Reshaping a nanobody against an ABM domain-containing protein

A phenylalanine on a beta strand marks the site on this target, an ABM domain-containing protein from Actinomycetes. Neighbouring strand and helix residues add more aromatic rings, leucines and several charged side chains.

The target sequence is: MFIFIDRMTVTGDLADYQRIIGRISEHMAAQPGFRTHRLYRNSKNPLEYVEIAEWENADLHKQATGQPGFREPLGELLKHATVEFATYEQVSGHDAAEVTR

The binder, a nanobody of 118 residues, starts as: QVQLVESGGGMVQPGGSLRLSCAASGFTIKDYFLSWVRRAPGKGPEWVSTIFEDGDVINYADSVKGRFTISRDNAKNTLYLQMNSLKPEDTALYYCAAQSYTPAETHWGQGTQVTVSS

Backbone model:
């Protein structure tokens, strides 16, 4: 499993950022090898976002990032945010075993 | 040991031209998309342009479109920015960045100063 984490700092219009990142996420979710993604916002800095994405493997992720459906909206995103990437390996994990409320 | 070093900045009169270089060492740029970002006095970072591994250019910031040209020379391991018809509002510290999605990496230079004034 390939874990991709990016940190974005919004520098332009926040509503435009949200629209563009949504377009990218919808495109990537339809690509071969996509597993999950979650987008988080810093609770004390509403301009800072973290995306955590899980992919079957690195090659399928690389193929998805080479497509026009990613590259075109990336160009618009860069007008509204800076983006920093990192790759992670899962060390451990737990899922809830019981229902809470 | 990974390093990006910008050069070619300086003081120039309005209407002038400069060519910025960003030389990479400790890695090869051929598998990276490359960007120029600038920070004007008292302002946050502003994206200028990005060029992909294959030489495809996404776009330019509206404020520089038609005046600036991004290019890369993989054989020299160097990114360039040709800046023509310079304006006082182009005064900024210009940074280069090299980024890859797989593996996910980002490398920044330290910046080169461009000052446009009479």
């Amino acid at each position: 499993m390939f874990i991709f984490i990016d940190r974005m700092t919004v520098t332009g219009d926040l509503a435009d950022y949200q629209r563009i990142i949504g377009r990218i996420s919808e495109h990537m979710a339809a690509q071969p090898g996509f597993r999950t993604h979650r987008l988080y916002r810093n609770s004390k800095n509403p301009l800072e976002y973290v995306e955590i994405a899980e992919w079957e493997n690195a090659d399928l992720h690389k193929q998805a990032t080479g497509q026009p459906g990613f590259r075109e909206p990336l160009g618009e995103l860069l007008k509204h945010a800076t983006v920093e990437f990192a790759t992670y390996e899962q060390v451990s994990g737990h899922d809830a075993a019981e229902v809470t409320r | 040991q990974v390093q990006l070093v910008e050069s070619g900045g300086g003081m120039v009169q309005p209407g002038g031209s400069l060519r910025l270089s960003c030389a990479a060492s400790g890695f090869t740029i051929k598998d990276y998309f490359l960007s120029w970002v600038r920070r004007a006095p008292g302002k946050g970072p502003e994206w200028v342009s990005t060029i992909f591994e294959d030489g495809d250019v996404i776009n330019y910031a509206d404020s520089v479109k038609g005046r600036f040209t991004i290019s890369r020379d993989n054989a020299k391991n160097t990114l360039y920015l040709q800046m023509n018809s310079l304006k006082p509002e182009d005064t900024a510290l210009y940074y280069c960045a090299a980024q890859s999605y797989t593996p996910a990496e980002t490398h920044w230079g330290q910046g080169t100063q461009v000052t446009v004034s009479s």

All structures and binding changes here are computed, and none is confirmed by measurement. Residues are numbered sequentially along each chain, without an antibody scheme. Each step mutates the working design, meaning the best so far, and is compared with it.

In the binder's CDR2, Phe52 rests against target Arg71 and Leu74, while Asp54 forms a salt bridge with that arginine. Do F52Y and D54L hurt binding? No, predicted binding is essentially unchanged, and the starting design stays. Tyr52 hydrogen-bonds to the target backbone at Arg71 and Gly75, perhaps offsetting the lost bridge, while Leu54 finds no steady partner.

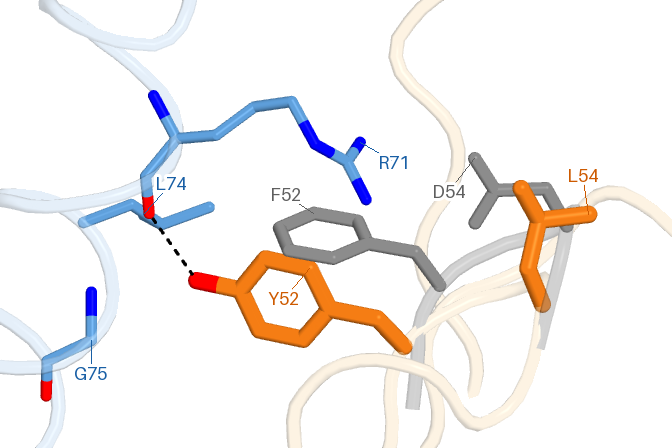
F52Y and D54L near target Arg71, Leu74 and Gly75, with old side chains gray, new ones orange and target residues blue. Dashes in these pictures mark polar contacts in a single prediction; the text goes by what most predictions agree on, which may be fewer bonds.

Thr102 in CDR3 touches target Ala58 and Lys62 and hydrogen-bonds to His61. How does T102D alter recognition? Modelled recognition is about the same, so threonine remains. The aspartate keeps only the Lys62 contact and sits near the target's like-charged Asp59, at no apparent cost.

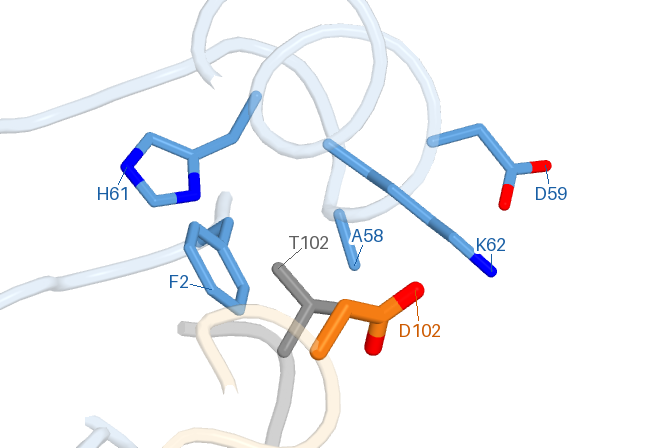
T102D with target Ala58, Asp59, His61 and Lys62.

Also in CDR3, Ser100 grazes target Phe85, and Tyr101 nestles among target Phe4, His61, Thr65, Phe70, Leu74 and Phe85. Can S100N with Y101F be regarded as beneficial? Yes, the pair is predicted to help and enters the working design. Asn100 still only grazes Phe85, and Phe101 keeps the tyrosine's partners except His61. This largely nonpolar pocket may prefer a ring without a hydroxyl, but neither mutation is tested alone.

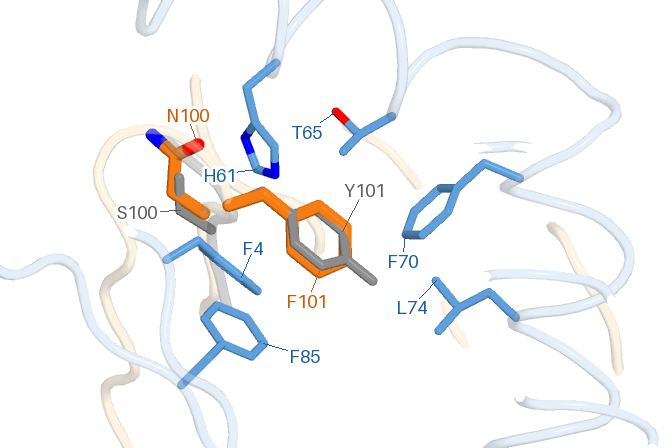
S100N and Y101F with target Phe4, His61, Phe70, Leu74 and Phe85.

Glu53 in CDR2 now just brushes target Arg71, and Pro103 in CDR3 has no steady contact. What is the verdict on E53A with P103S? Unfavorable: predicted binding is weaker, and both are dropped. Ala53 has no steady partner, Ser103 skims target Thr87, and binder Thr102 loses its hydrogen bond to target His61. Either the lost charge or a looser loop could be responsible.

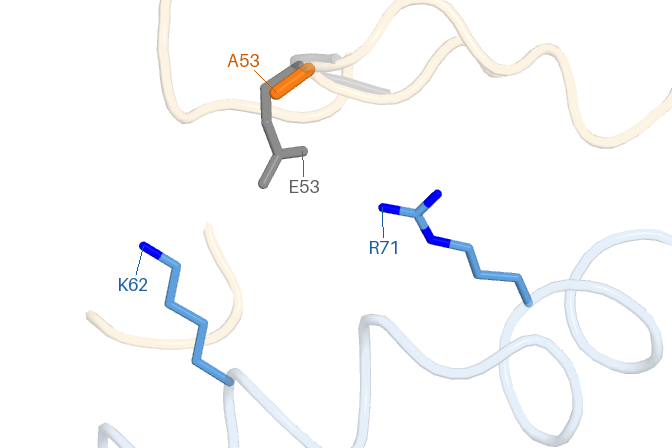
E53A with target Lys62 and Arg71.

The binder's Phe101 lies among target Phe4, Thr65, Phe70, Leu74 and Phe85. Does F101G reduce binding? Yes, the predicted loss is large, and phenylalanine stays. Glycine makes a backbone hydrogen bond to target His61, but has no side chain and presumably leaves the pocket empty.

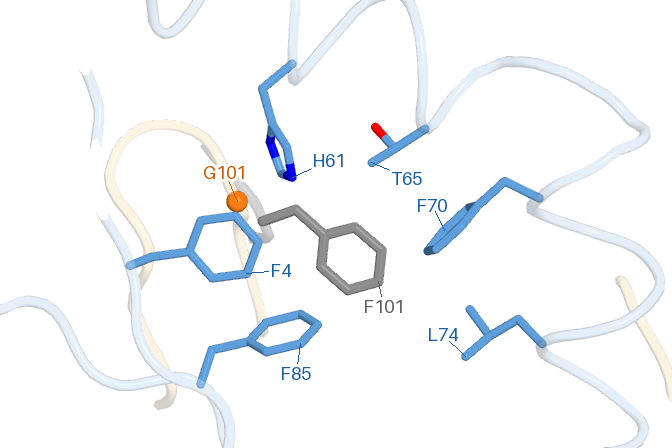
F101G with target Phe4, His61, Phe70, Leu74 and Phe85.

Binder Glu53 still lies at the edge of target Arg71, with Phe101 in its pocket. Do E53A and F101S hurt binding? Yes, they are predicted to hurt it badly and are discarded. The binder cannot be placed reliably, so no new contacts can be described. The glycine result suggests that losing the ring could suffice, although E53A may contribute.

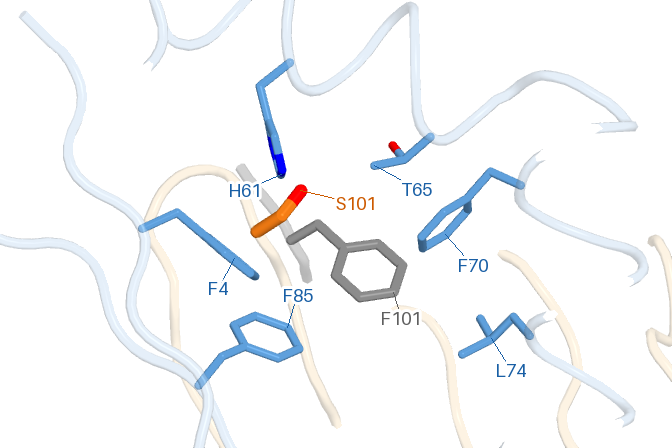
F101S with target Phe4, Thr65, Phe70, Leu74 and Phe85.

Beside that ring, binder Asn100 lightly touches target Phe85. How do N100L and F101I alter recognition? Computed recognition worsens, and neither is kept. Leu100 makes no steady contact, while Ile101 reaches most of the pocket but misses target Leu74. A branched side chain may fill it less well than a ring, though the two effects cannot be separated.

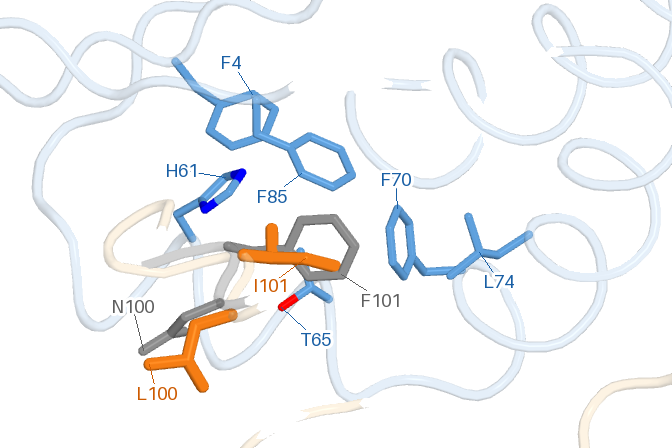
N100L and F101I with target Phe4, Phe70, Leu74 and Phe85.

Thr106, late in CDR3, makes only glancing contact with target Phe85. Can T106S be regarded as beneficial? Yes, predicted binding improves, and serine joins the working design. Its contact is just as faint. An unfavorable approach between binder Lys65 and target Lys79 disappears, but the local contacts do not explain the gain.

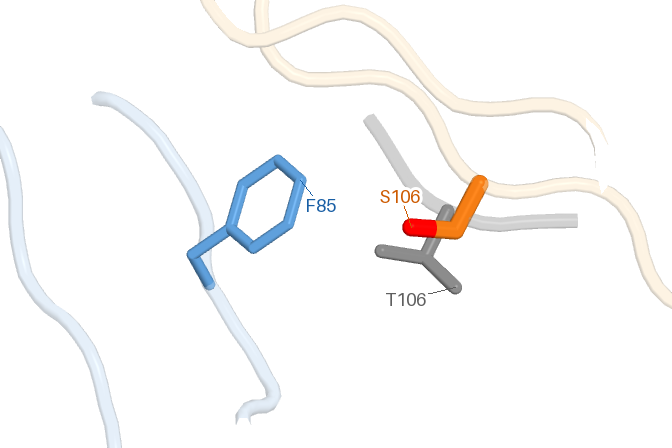
T106S with target Phe85.

Binder Pro103 has no lasting contact with the target. What is the verdict on P103D? Unfavorable: modelled binding is weaker, so proline stays. Asp103 skims target Thr87, while binder Phe101 loses target Leu74 and binder Thr102 loses target Phe2 and Ala58. Proline may hold its neighbours in place, which would also fit the step containing P103S.

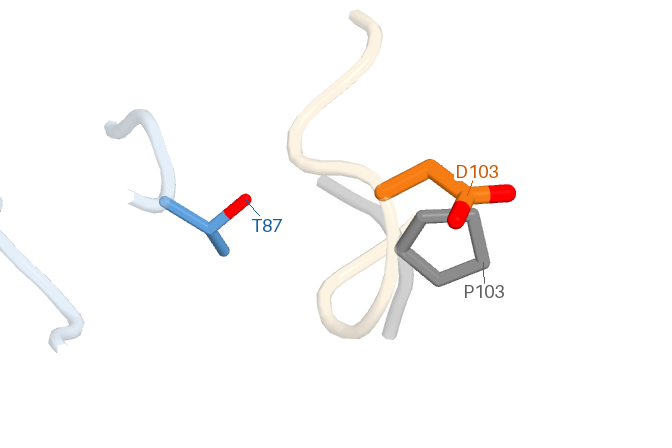
P103D with target Thr87.

Binder Thr102 currently touches target Phe2, Ala58 and Lys62 and hydrogen-bonds to His61. Does T102G reduce binding? Yes, predicted binding falls, and the mutation is set aside. Glycine only brushes Phe2, Ala58 and Lys62, while the backbone of binder Phe101 takes up a bond to His61. Lost side-chain packing is a plausible cause, since aspartate, which still leaned on Lys62, is tolerated.

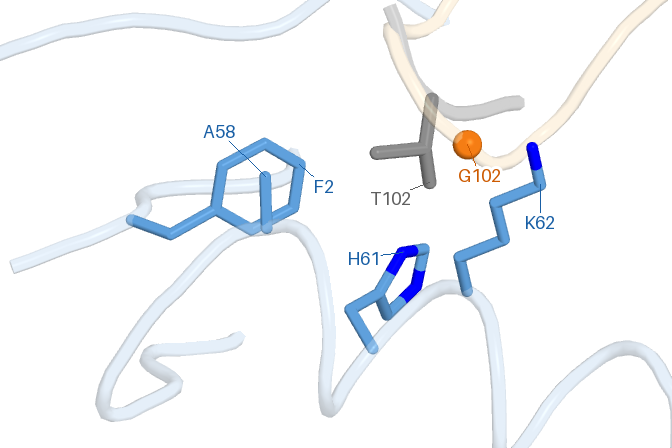
T102G with target Phe2, Ala58, His61 and Lys62.

Phe33 in CDR1 scarcely reaches target Phe85, and Gln99 in CDR3 lies against it. Do F33I and Q99L hurt binding? No, they are predicted to help, and both are carried forward. Leu99 meets target Leu78, Val83 and Phe85, while Ile33 grazes target Arg71, Leu74 and Leu78. The whole binder shifts, bringing framework Val37 onto target Thr82 and framework Pro45 onto target Thr9 and Thr11. Binder Asp54 gives up its salt bridge, and Ile58 leaves target Leu74 and Gly75. Leucine plausibly suits its nonpolar surroundings better than glutamine, but the credit belongs to the pair.

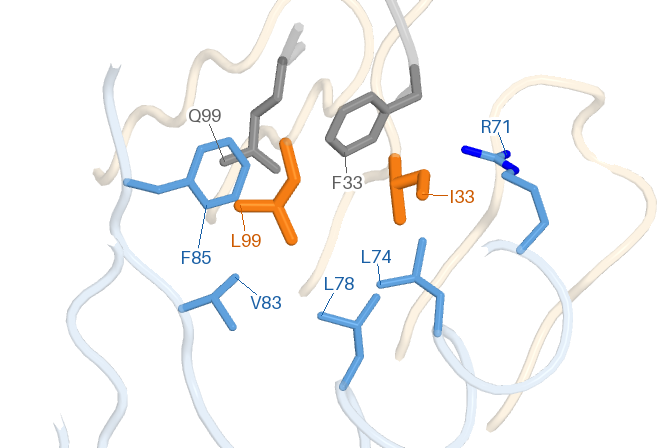
F33I and Q99L with target Leu74, Leu78, Val83 and Phe85.

In the shifted arrangement, binder Thr102 touches only target Lys62. How does T102L alter recognition? It is essentially unchanged in the model, and the working design stands. Leucine leans on the same lysine, so its extra bulk seems to find little use.

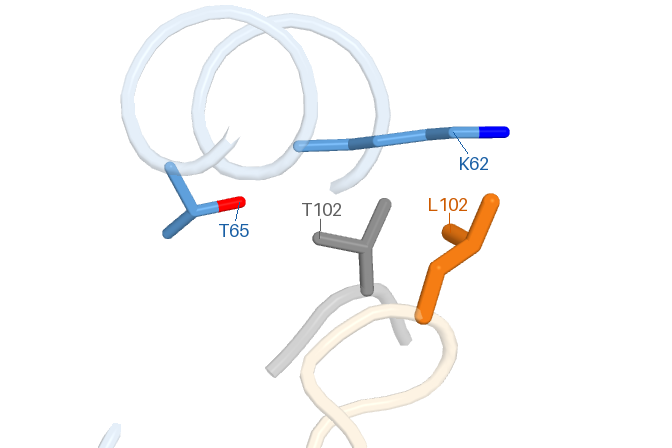
T102L with target Lys62 and Thr65.

Ala104 in CDR3 sits against target Phe4 and Phe85. Can A104I be regarded as beneficial? No, it is predicted to be inconsequential and is not adopted. Isoleucine reaches target His61, Phe85, Ala86 and Thr87, but binder Leu99 and Ser106 lose contacts with Phe85, and binder Pro45 leaves target Thr82. The gains and losses may cancel.

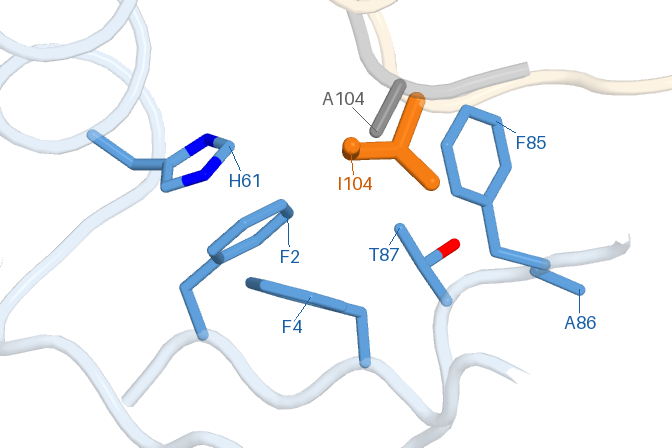
A104I with target Phe4, His61, Phe85, Ala86 and Thr87.

Binder Ile33 lightly touches target Arg71, Leu74 and Leu78. What is the verdict on I33T? Unfavorable: computed binding is weaker, so isoleucine remains. Threonine grazes only Leu78. Although binder Asp54 regains its bridge to Arg71, a smaller, more polar residue probably suits the target's leucines less well.

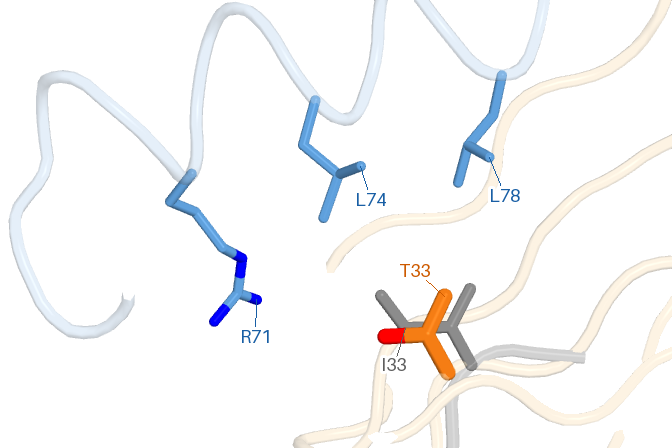
I33T with target Arg71, Leu74 and Leu78.

Binder Ala104 still adjoins target Phe4 and Phe85. Does A104K reduce binding? Yes, a reduction is predicted, and alanine stays. Lysine keeps those partners, reaches target Thr87 and forms a salt bridge with target Asp6. However, binder Pro45 loses target Thr9 and Thr82, and binder Leu99 loses target Val83, suggesting that the long side chain unsettles packing elsewhere.

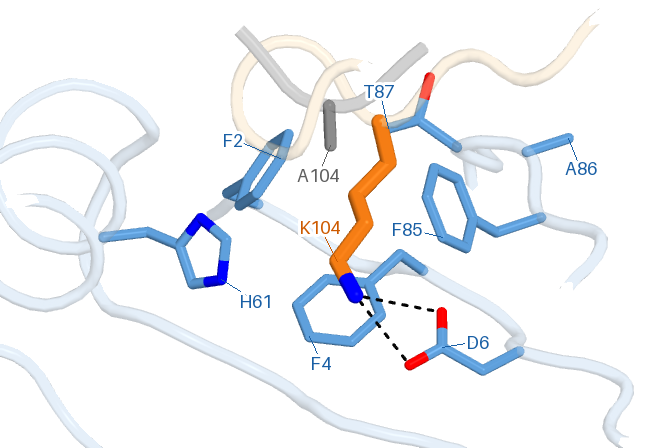
A104K with target Phe4, Asp6, Phe85 and Thr87.

Binder Thr102 continues to rest on target Lys62 alone. Does T102G hurt binding in this working design? No, it is predicted to help greatly, and it is kept. The Gly102 backbone hydrogen-bonds to target His61, binder Ile33 settles against target Leu74, and binder Ala104 trades target Phe85 for Ala86. Only F33I and Q99L separate this from the earlier, unfavorable attempt. After the shift, threonine has less packing to lose, and glycine may let the backbone approach the histidine.

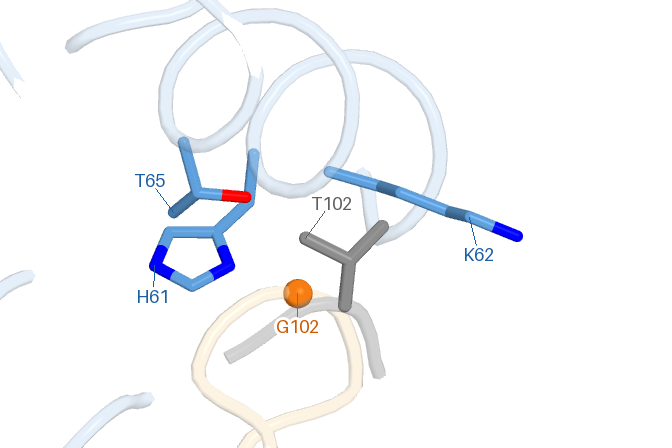
T102G with target His61, Lys62 and Thr65.

Binder Phe101 now contacts target Thr65, Phe70, Leu74 and Phe85. How does F101L alter recognition? Predicted recognition worsens, and the ring is retained. Leucine touches the same residues, but binder Ile33 loses Leu74 and binder Ala104 loses target Ala86. A broad aromatic face probably fits this pocket better, consistent with the other replacements here.

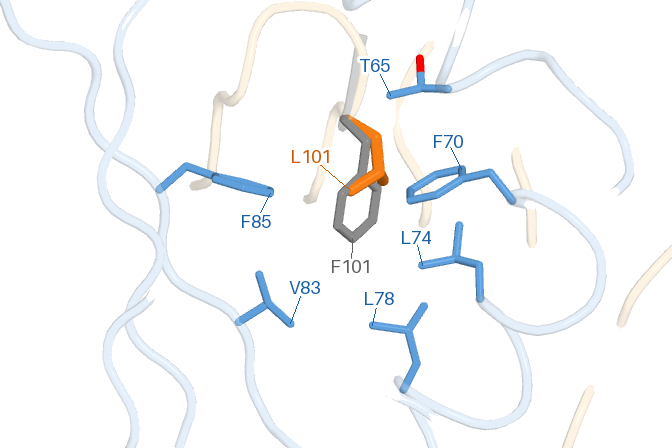
F101L with target Thr65, Phe70, Leu74 and Phe85.

Asn59 in CDR2 lies against target Lys79. Can N59D be regarded as beneficial? No, it makes no real predicted difference, and asparagine stays. Aspartate adds a salt bridge to the lysine and binder Phe52 meets target Arg71, but binder Ile33 loses target Leu74. The cost of drawing charges out of water may also offset the bridge.

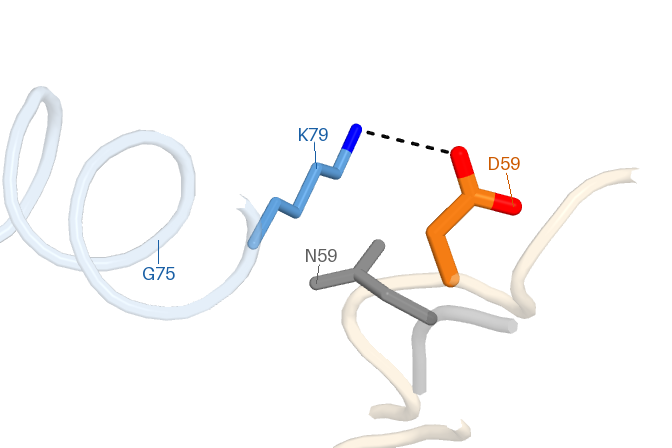
N59D with target Gly75 and Lys79.

The best design overall carries F33I, Q99L, S100N, Y101F, T102G and T106S. It is predicted to bind far better than the start, and its interface is modelled with confidence.

Its sequence is: QVQLVESGGGMVQPGGSLRLSCAASGFTIKDYILSWVRRAPGKGPEWVSTIFEDGDVINYADSVKGRFTISRDNAKNTLYLQMNSLKPEDTALYYCAALNFGPAESHWGQGTQVTVSS

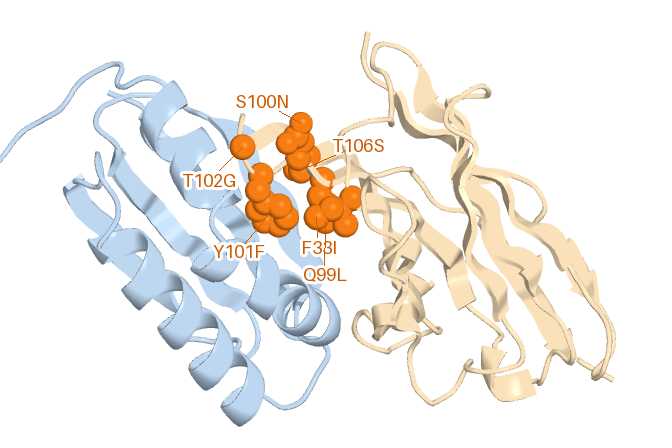
The whole final complex, with the target pale blue, the binder pale orange and side chains that differ from the start as orange spheres.

Above all, the predictions favor an aromatic ring at binder position 101, set among target Thr65, Phe70, Leu74 and Phe85. They favor aliphatic residues together at binder positions 33 and 99, covering target Leu74, Leu78, Val83 and Phe85. With that pair present, they favor glycine at 102, whose backbone bonds to target His61. Elsewhere in CDR3, proline at 103 and serine at 106 are preferred, and alanine suffices at 104.

Around this core, framework Val37, Pro45 and Trp108 cover the target's strands near Thr82, framework Trp47 meets target Leu78 and Lys79, and binder Glu53 pairs with target Arg71. The predictions argue against a small or aliphatic residue at binder position 101, threonine at 33, aspartate at 103 and lysine at 104. Added salt bridges bring no predicted gain here, so the favored approach is to preserve the nonpolar packing and to revisit rejected mutations whenever the binder shifts on its target.